# Substitutions in a minibinder against a Catenovulum HTH iclR-type protein

The starting design is a 74-residue minibinder that rests all three of its helices against an HTH iclR-type domain-containing protein from Catenovulum, possibly represented here by a single domain. All structures and outcomes come from structure prediction and have not been tested experimentally.

Target sequence: MASNQIIRTLSAIELLAEHICHGISQAELARALGVQSTEAGRILANLMQAEWAEKTPHNNRLYRLTPRVGGLSHKVEHSLRVAREQLRQDASTYAGF

Starting binder: QSSIIKAAEKTLDDALNDLKNAVKDAKKNGGGGGGDGDDDDDVISILKYLAKNPEALAKLLAAYVALKKAEEES

A model of the two together, with the target as the first chain:
């Protein structure tokens, strides 16, 4: 299953979105994800190659979402907030899941 | 409960499998670089597809959030 790698990548994207202004370091990302620093570096390298993340212009040890994806991250953050609220409402209205 | 987490995991796995299939179809058109070291290439291909398809991204993240909430309650 590829779920664990993608789940870690999604968690990394969430953390990057929370630190969009000043960025987050590889070590901070590793600690927050509960993974080895080499795995966090691999996740960041994948995000950079996909043009989702970049090093900040002021500190090359910090990473942030790229401006193009940063605009998407606002839509994603809003959609996540709406989805969390809808899930809470659906749990009270619909049986399931 | 464990059945809620199991259902959330299945929903996320199904969404990921559908996403992988959509990415595979897109690779045929874009000339995919199938080959060695596939795990990283698969992740990169998925990320590029999601950047072009924000509705797919929103659905995937909603399933992810549902799983995280289910795990918090266990």
């Amino acid at each position: 299953m590829a779920s664990n790698q993608i789940i870690r990548t999604l968690s990394a994207i969430e953390l990057l979105a929370e630190h969009i202004c000043h960025g987050i370091s590889q070590a901070e990302l590793a600690r927050a994800l509960g993974v080895q620093s080499t795995e966090a570096g691999r996740i960041l390298a994948n995000l950079m190659q996909a043009e989702w993340a970049e090093k900040t212009p002021h500190n090359n040890r910090l990473y942030r979402l790229t401006p193009r994806v940063g605009g998407l991250s606002h839509k994603v953050e809003h959609s996540l907030r709406v989805a969390r609220e809808q899930l809470r409402q659906d749990a009270s209205t619909y049986a399931g899941f | 409960q464990s059945s809620i987490i199991k259902a959330a995991e299945k929903t996320l796995d199904d969404a990921l499998n559908d996403l992988k299939n959509a990415v595979k179809d897109a690779k045929k058109n874009g000339g995919g670089g199938g080959g060695d070291g596939d795990d990283d290439d698969d992740v990169i291909s998925i990320l590029k597809y999601l950047a072009k398809n924000p509705e797919a991204l929103a659905k995937l993240l909603a399933a992810y959030v549902a799983l995280k909430k289910a795990e918090e309650e266990s």

Residues belong to the binder unless marked as the target's. Helix 1 covers target S3, I6 and I7 with L12 and L16. Helix 2 sets L47 among target T9, L47, A50 and W52, while D40 forms a salt bridge with target R42. Helix 3 runs past target L10, W52, V76 and L80, with Y64 hydrogen-bonded to target S11.

## Step 1. L12F/L16N/V43H/L57V

L12 touches target I7, L16 target S3 and I6, V43 target Q5 and I6, and L57 target W52 and V76. With these substitutions, predicted binding drops sharply, and no reliable pose emerges. Polar groups beside target I6 and a shorter side chain at 57 may erode hydrophobic contact, but their effects cannot be separated.

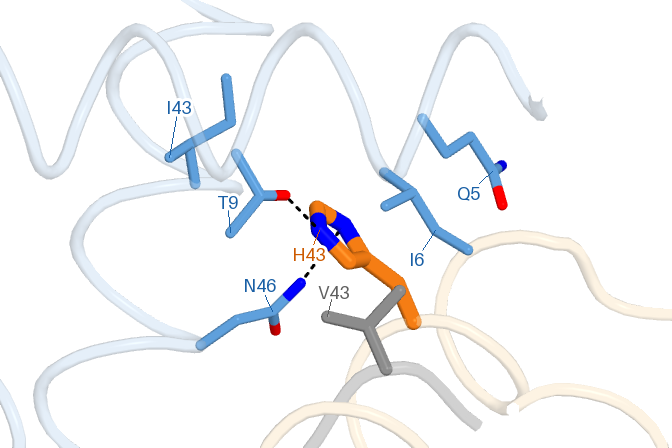
V43H near target Q5, I6, T9, I43 and N46, with the old side chain gray, the new one orange and target residues blue. Only one of the repeated predictions is pictured each time, with dashes for its possible hydrogen bonds; the description keeps to bonds found in a majority of the models.

## Step 2. A22I/L47I

A22 has no stable target contact, whereas L47 lies against target T9, L47, A50 and W52 and makes a backbone hydrogen bond with the last. Computationally, this variant binds far less favorably than the starting design. Its placement is uncertain. Isoleucine branches closer to the backbone than leucine and may fit the pocket poorly, although A22I could also contribute.

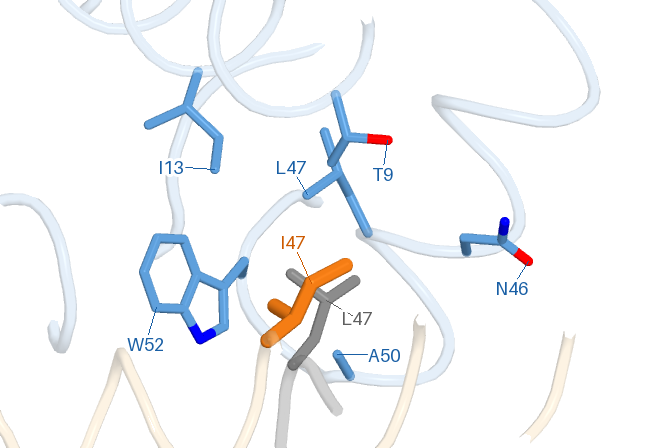
L47I among target T9, I13, N46, L47, A50 and W52.

## Step 3. T11N/G30A/S45D/E71Q

None of the original residues touches the target consistently. The combination is predicted to be neutral for binding and is not kept. The replacements also stay off the interface, which probably explains the tolerance.

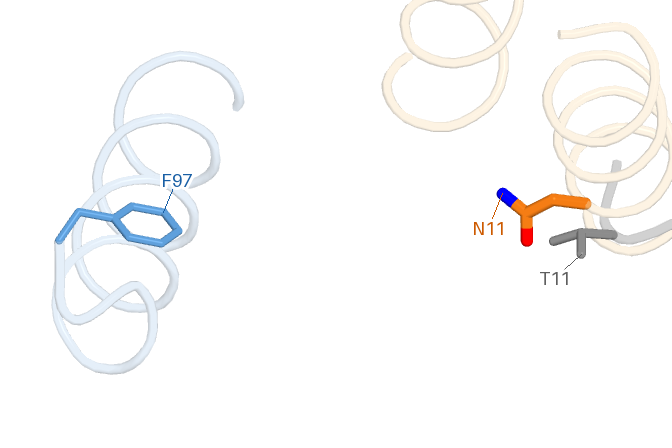
T11N, shown with target F97.

## Step 4. L47I/L67F

L47 occupies the pocket beside target W52, and L67 has no lasting contact. The variant shows a predicted loss in affinity and cannot be placed with confidence. L47I has now failed with different companion substitutions, strengthening the inference that the pocket distinguishes leucine from its isomer.

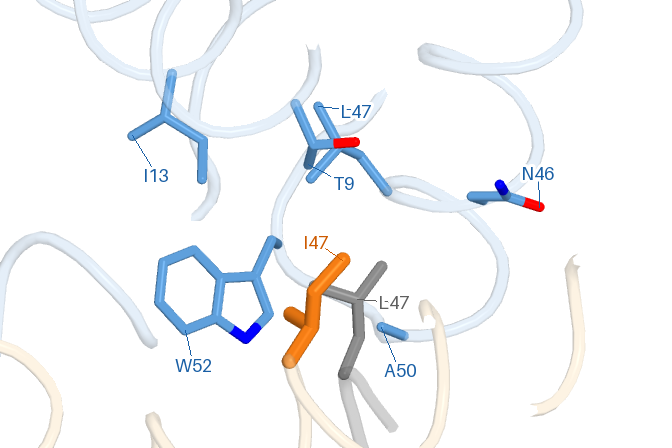
L47I beside target T9, I13, N46, L47, A50 and W52.

## Step 5. L12V/D13N

L12 contacts target I7, and D13 only grazes target M1 and S3. Predicted binding stays level, so the starting design remains the reference. V12 still reaches target I7, while N13 makes no regular contact. A smaller hydrophobic residue apparently suffices to hold this edge.

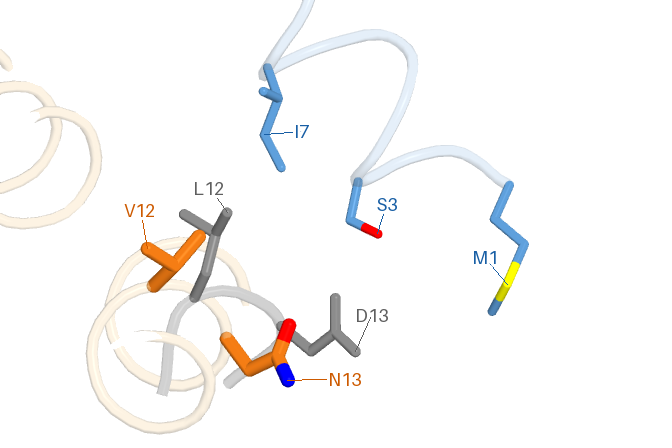
L12V and D13N with target M1, S3 and I7.

## Step 6. L16H/I44V/L57W/A58M

L16 meets target S3 and I6, I44 target N46, Q49 and A50, and L57 target W52 and V76. A58 has no persistent contact. In the model, this variant binds more favorably than the starting design and becomes the best design so far.

W57 keeps the leucine's partners and adds target L10 and I13, M58 reaches target V76, and L50 now meets target W52. H16 lies against target A2 and I6, and V44 keeps the same neighbors. Broader coverage of the hydrophobic surface plausibly outweighs the contacts lost between D40 and target N46 and between V43 and target I6, although no substitution is tested alone.

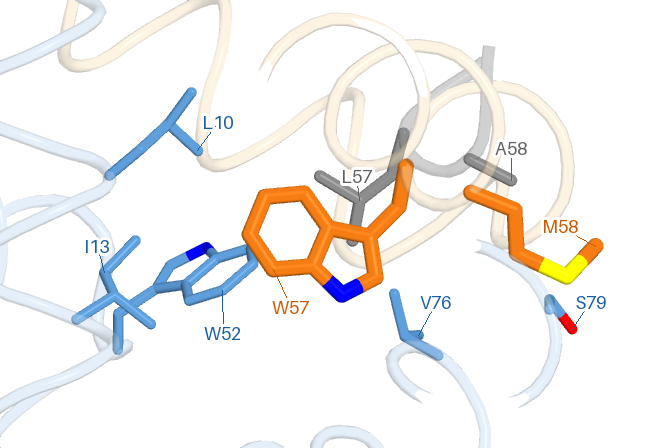
L57W and A58M with target L10, I13, W52, V76 and S79.

## Step 7. S3P/D42M

Neither S3 nor D42 engages the target steadily. The pair is predicted to favor binding and is carried forward. Both new residues remain off the interface, but D40 recovers its hydrogen bond and packing with target N46. Removing a charge from the acidic start of helix 2 might help that segment settle, though the contacts do not establish a cause.

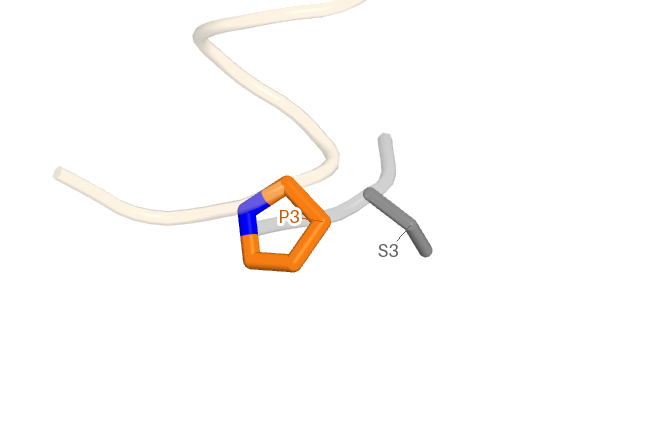
S3P, with no target residue near enough to draw.

## Step 8. L12I/L47A

L12 touches target I7, and L47 fills the pocket lined by target T9, L47, A50 and W52. The computed result is a large loss in affinity, with no dependable pose. Since position 12 has tolerated valine, the likelier cause is L47A, whose methyl group would leave much of the pocket empty.

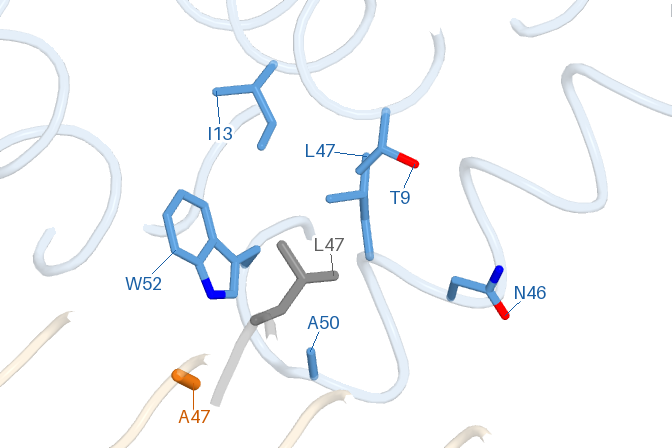
L47A, with the variant superposed on the earlier pose, among target T9, I13, N46, L47, A50 and W52.

## Step 9. V43I/V65R

V43 contacts target Q5, and V65 only brushes target L80 and R84. Predicted binding rises, and the variant becomes the best design so far. The longer I43 reaches target Q5, I6 and N46. R65 forms a salt bridge with target E14, while Y64 loses a hydrogen bond to that glutamate. Fuller packing, charge pairing or both may account for the gain.

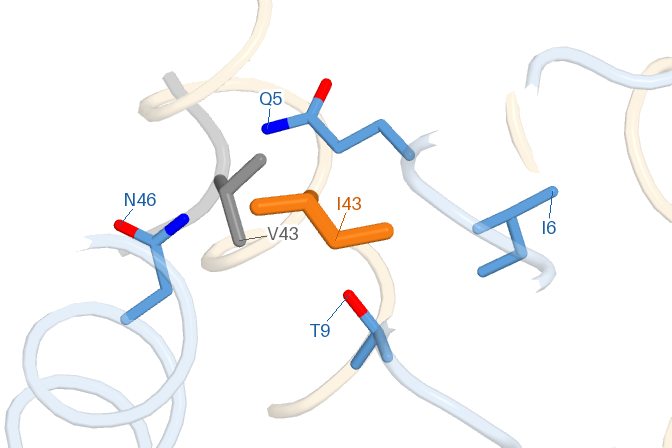
V43I with target Q5, I6, T9 and N46.

## Step 10. E9I/D40E/L47Y/Y64W

E9 has no stable contact. D40 pairs with target R42 and hydrogen-bonds to target Q5 and N46, and L47 sits in its pocket. Y64 lies along target L10, S11 and E14, hydrogen-bonding to the serine. Computationally, the variant binds far less favorably than the best design so far and has no convincing pose. Enlarging these closely fitted interface residues together may crowd the site, with tyrosine at 47 a reasonable suspect.

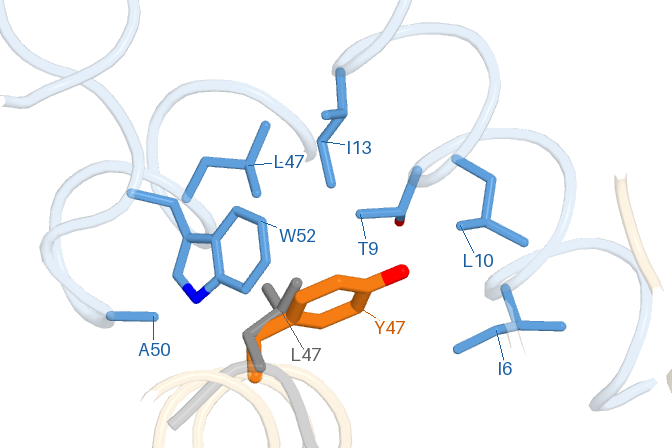
L47Y among target I6, T9, L10, I13, L47, A50 and W52.

## Step 11. D13G/Y64F/K68Q

D13 hydrogen-bonds to the backbone of target M1 and A2, Y64 hydrogen-bonds to target S11, and K68 skims target I7 and S11. The set is predicted to be neutral for binding and is not adopted. G13 scarcely reaches target A2, and F64 loses its hydrogen bond but still covers target L10 and S11. Q68 gains a hydrogen bond to target E14, and L61 meets target V76. The ring at 64 may matter more than its hydroxyl, or the new contacts may compensate.

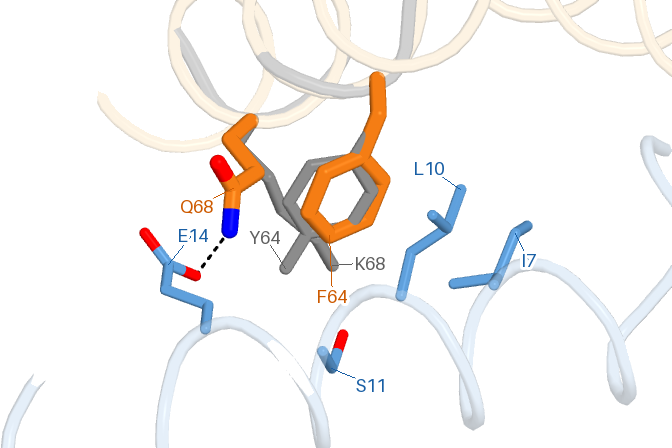
Y64F and K68Q, with the old binder superposed on the new pose, near target I7, L10, S11 and E14.

## Step 12. D40L/Y64M

D40 bonds with target Q5, R42 and N46, and Y64 spans target L10, S11 and E14. The variant suffers a large predicted loss in affinity, and its position on the target is unresolved. Leucine cannot supply the aspartate's polar interactions, and methionine lacks a flat aromatic face. Either could be responsible.

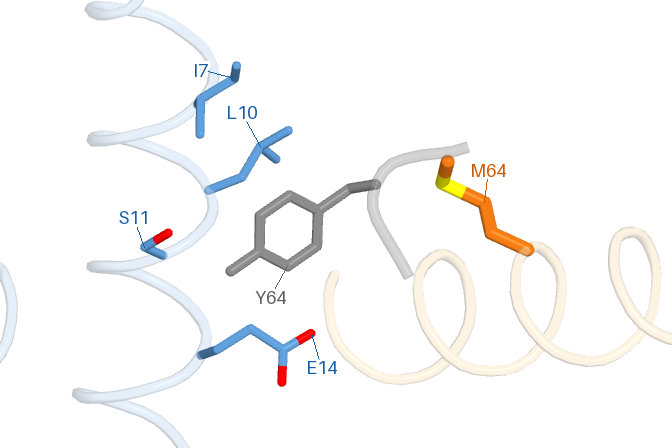
Y64M, with the variant superposed on the earlier pose, near target I7, L10, S11 and E14.

## Step 13. Q1S/L12F/H16Y

Q1 makes no regular contact, L12 touches target A2 and I7, and H16 touches target I6. Predicted binding rises, and all three substitutions are kept. F12 spreads across target S3, I6, I7 and L10, and Y16 meets target S3 and I6. S1 stays off the interface, and D13 no longer rests on target M1.

The aromatic rings probably cover the target's first helix more fully. L12F also appeared in step 1, so that loss likely reflects its companion substitutions or the different background.

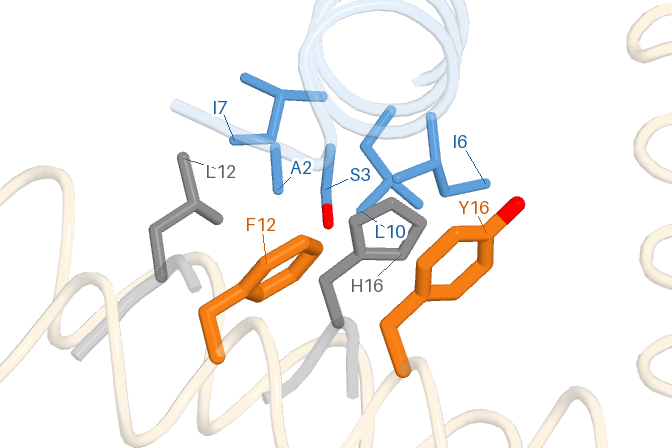
L12F and H16Y with target A2, S3, I6, I7 and L10.

## Step 14. F12L/D13S/W57L

F12 covers target S3, I6, I7 and L10, and D13 hydrogen-bonds to target S3. W57 spans target L10, I13, W52, L72 and V76. In the model, this variant binds less favorably than the best design so far. L12 retains only target I7, S13 loses the hydrogen bond, and L57 gives up target L10 and I13. Both leucines fall short of target L10, supporting the inference that large rings suit these positions.

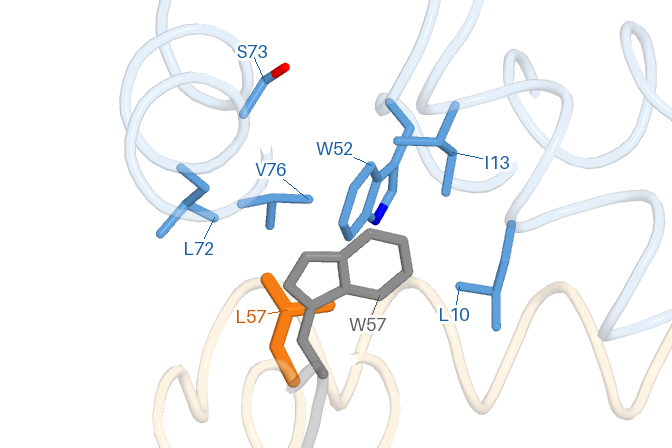
W57L with target L10, I13, W52, L72, S73 and V76.

## Step 15. I5V/S45K/E55F

I5, S45 and E55 all lack steady contact with the target. Their replacement is predicted to favor binding, giving a new best design so far. The new residues also make no stable contact, so the interface does not explain the gain.

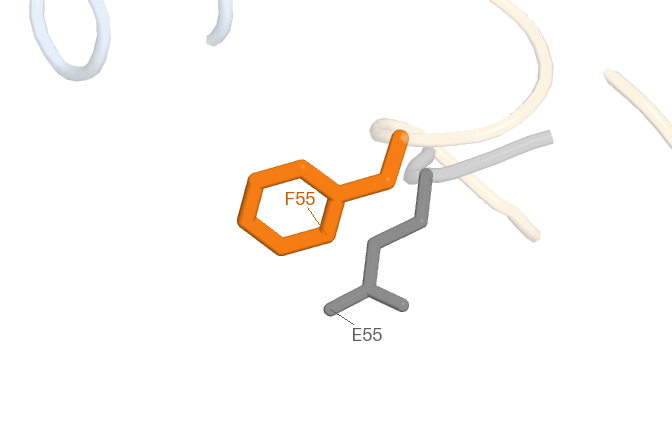
E55F, with no target residue within drawing range.

## Step 16. Y16L/G37I/V44I/E73A

Y16 rests on target I6, and V44 on target N46, Q49 and A50. G37 and E73 have no lasting contact. The variant shows a computed loss in affinity and is set aside. L16 and I44 keep their predecessors' partners, I37 grazes target S3, and A73 stays clear, but I43 loses target I6. Extra bulk at 44 might shift helix 2, though the contacts offer only a weak explanation.

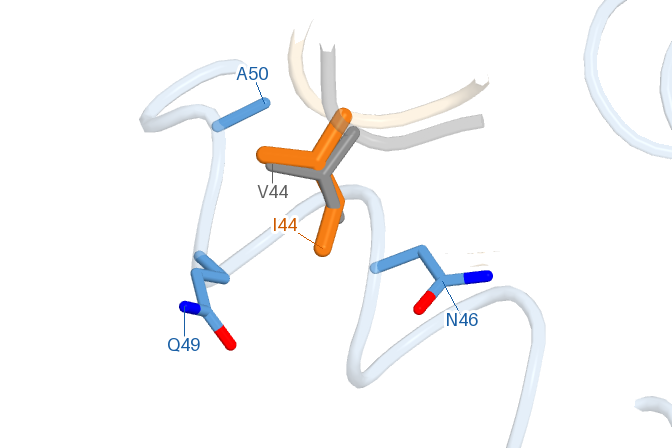
V44I with target N46, Q49 and A50.

## Step 17. W57M/Y64L/K68Y

W57 touches target L10, W52 and L72. Y64 lies along target L10, S11 and E14, and K68 has only glancing contact with target I7 and S11. Predicted binding drops steeply. M57 loses target L72, and L64 touches only target I7 and L10. Y68 takes over the hydrogen bond to target S11, and D13 regains target M1, but these apparently cannot offset the removal of both rings from around target L10.

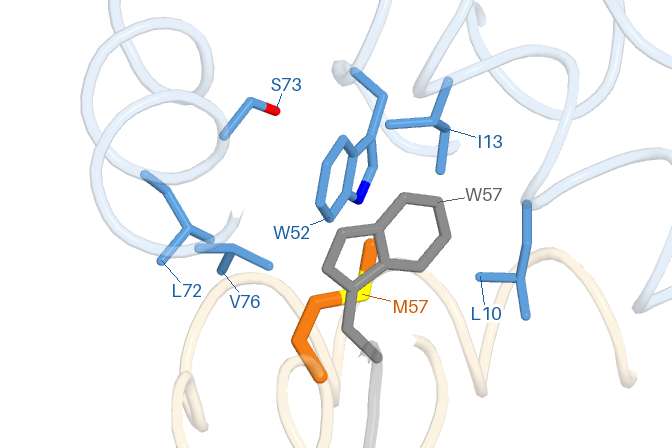
W57M with target L10, I13, W52, L72, S73 and V76.

## Step 18. Y16D/L47I/L50F

Y16 contacts target I6, L47 fills its pocket, and L50 lightly touches target W52 and L72. Computationally, the variant binds far less favorably than the best design so far, and no trustworthy pose is found. L47I again accompanies a loss, although a charge beside target I6 or added bulk at 50 could also be costly.

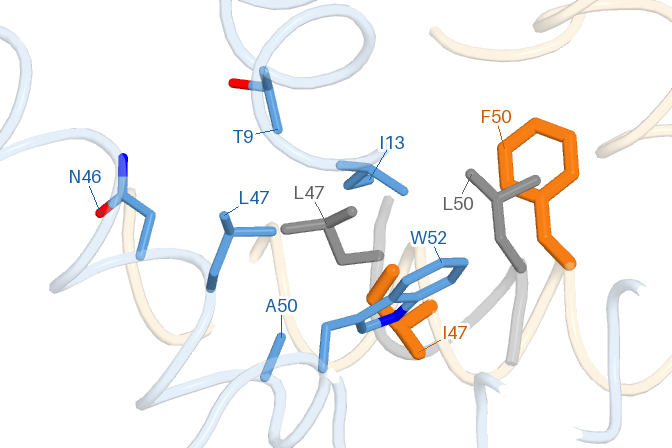
L47I and L50F, with the variant superposed on the earlier pose, near target T9, I13, N46, L47, A50 and W52.

## The final design and what the target favors

The best design overall comes from step 15 and accumulates the substitutions of steps 6, 7, 9, 13 and 15. It has a confidently modelled interface and is predicted to bind far better than the starting design.

Final binder: SSPIVKAAEKTFDDAYNDLKNAVKDAKKNGGGGGGDGDDDDMIVKILKYLAKNPFAWMKLLAAYRALKKAEEES

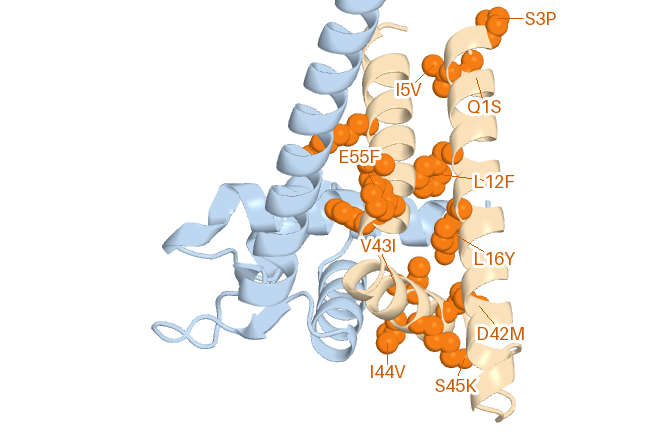
The final complex, with the target pale blue, the binder pale orange and side chains that differ from the start as orange spheres.

The predictions favor a hydrophobic center with leucine at binder position 47, beside target T9, L47, A50 and W52. Every variant with isoleucine, alanine or tyrosine there loses its reliable pose, although each carries other substitutions too. Around target L10, the preference is for aromatic rings: F12, W57 and Y64, with phenylalanine tolerated at 64 in one combination. Y16 and I43 cover target I6, V44 meets target N46, Q49 and A50, and M58 extends the contact to target V76 and L80.

At the rim, the predictions favor complementary charges, with D40 facing target R42, Q5 and N46, and R65 facing target E14. Position 13 appears more permissive. The changes to avoid, judging from the combinations tried, are replacing L47 or D40, removing the rings at 57 and 64, and placing asparagine or aspartate at 16 against the hydrophobic target I6.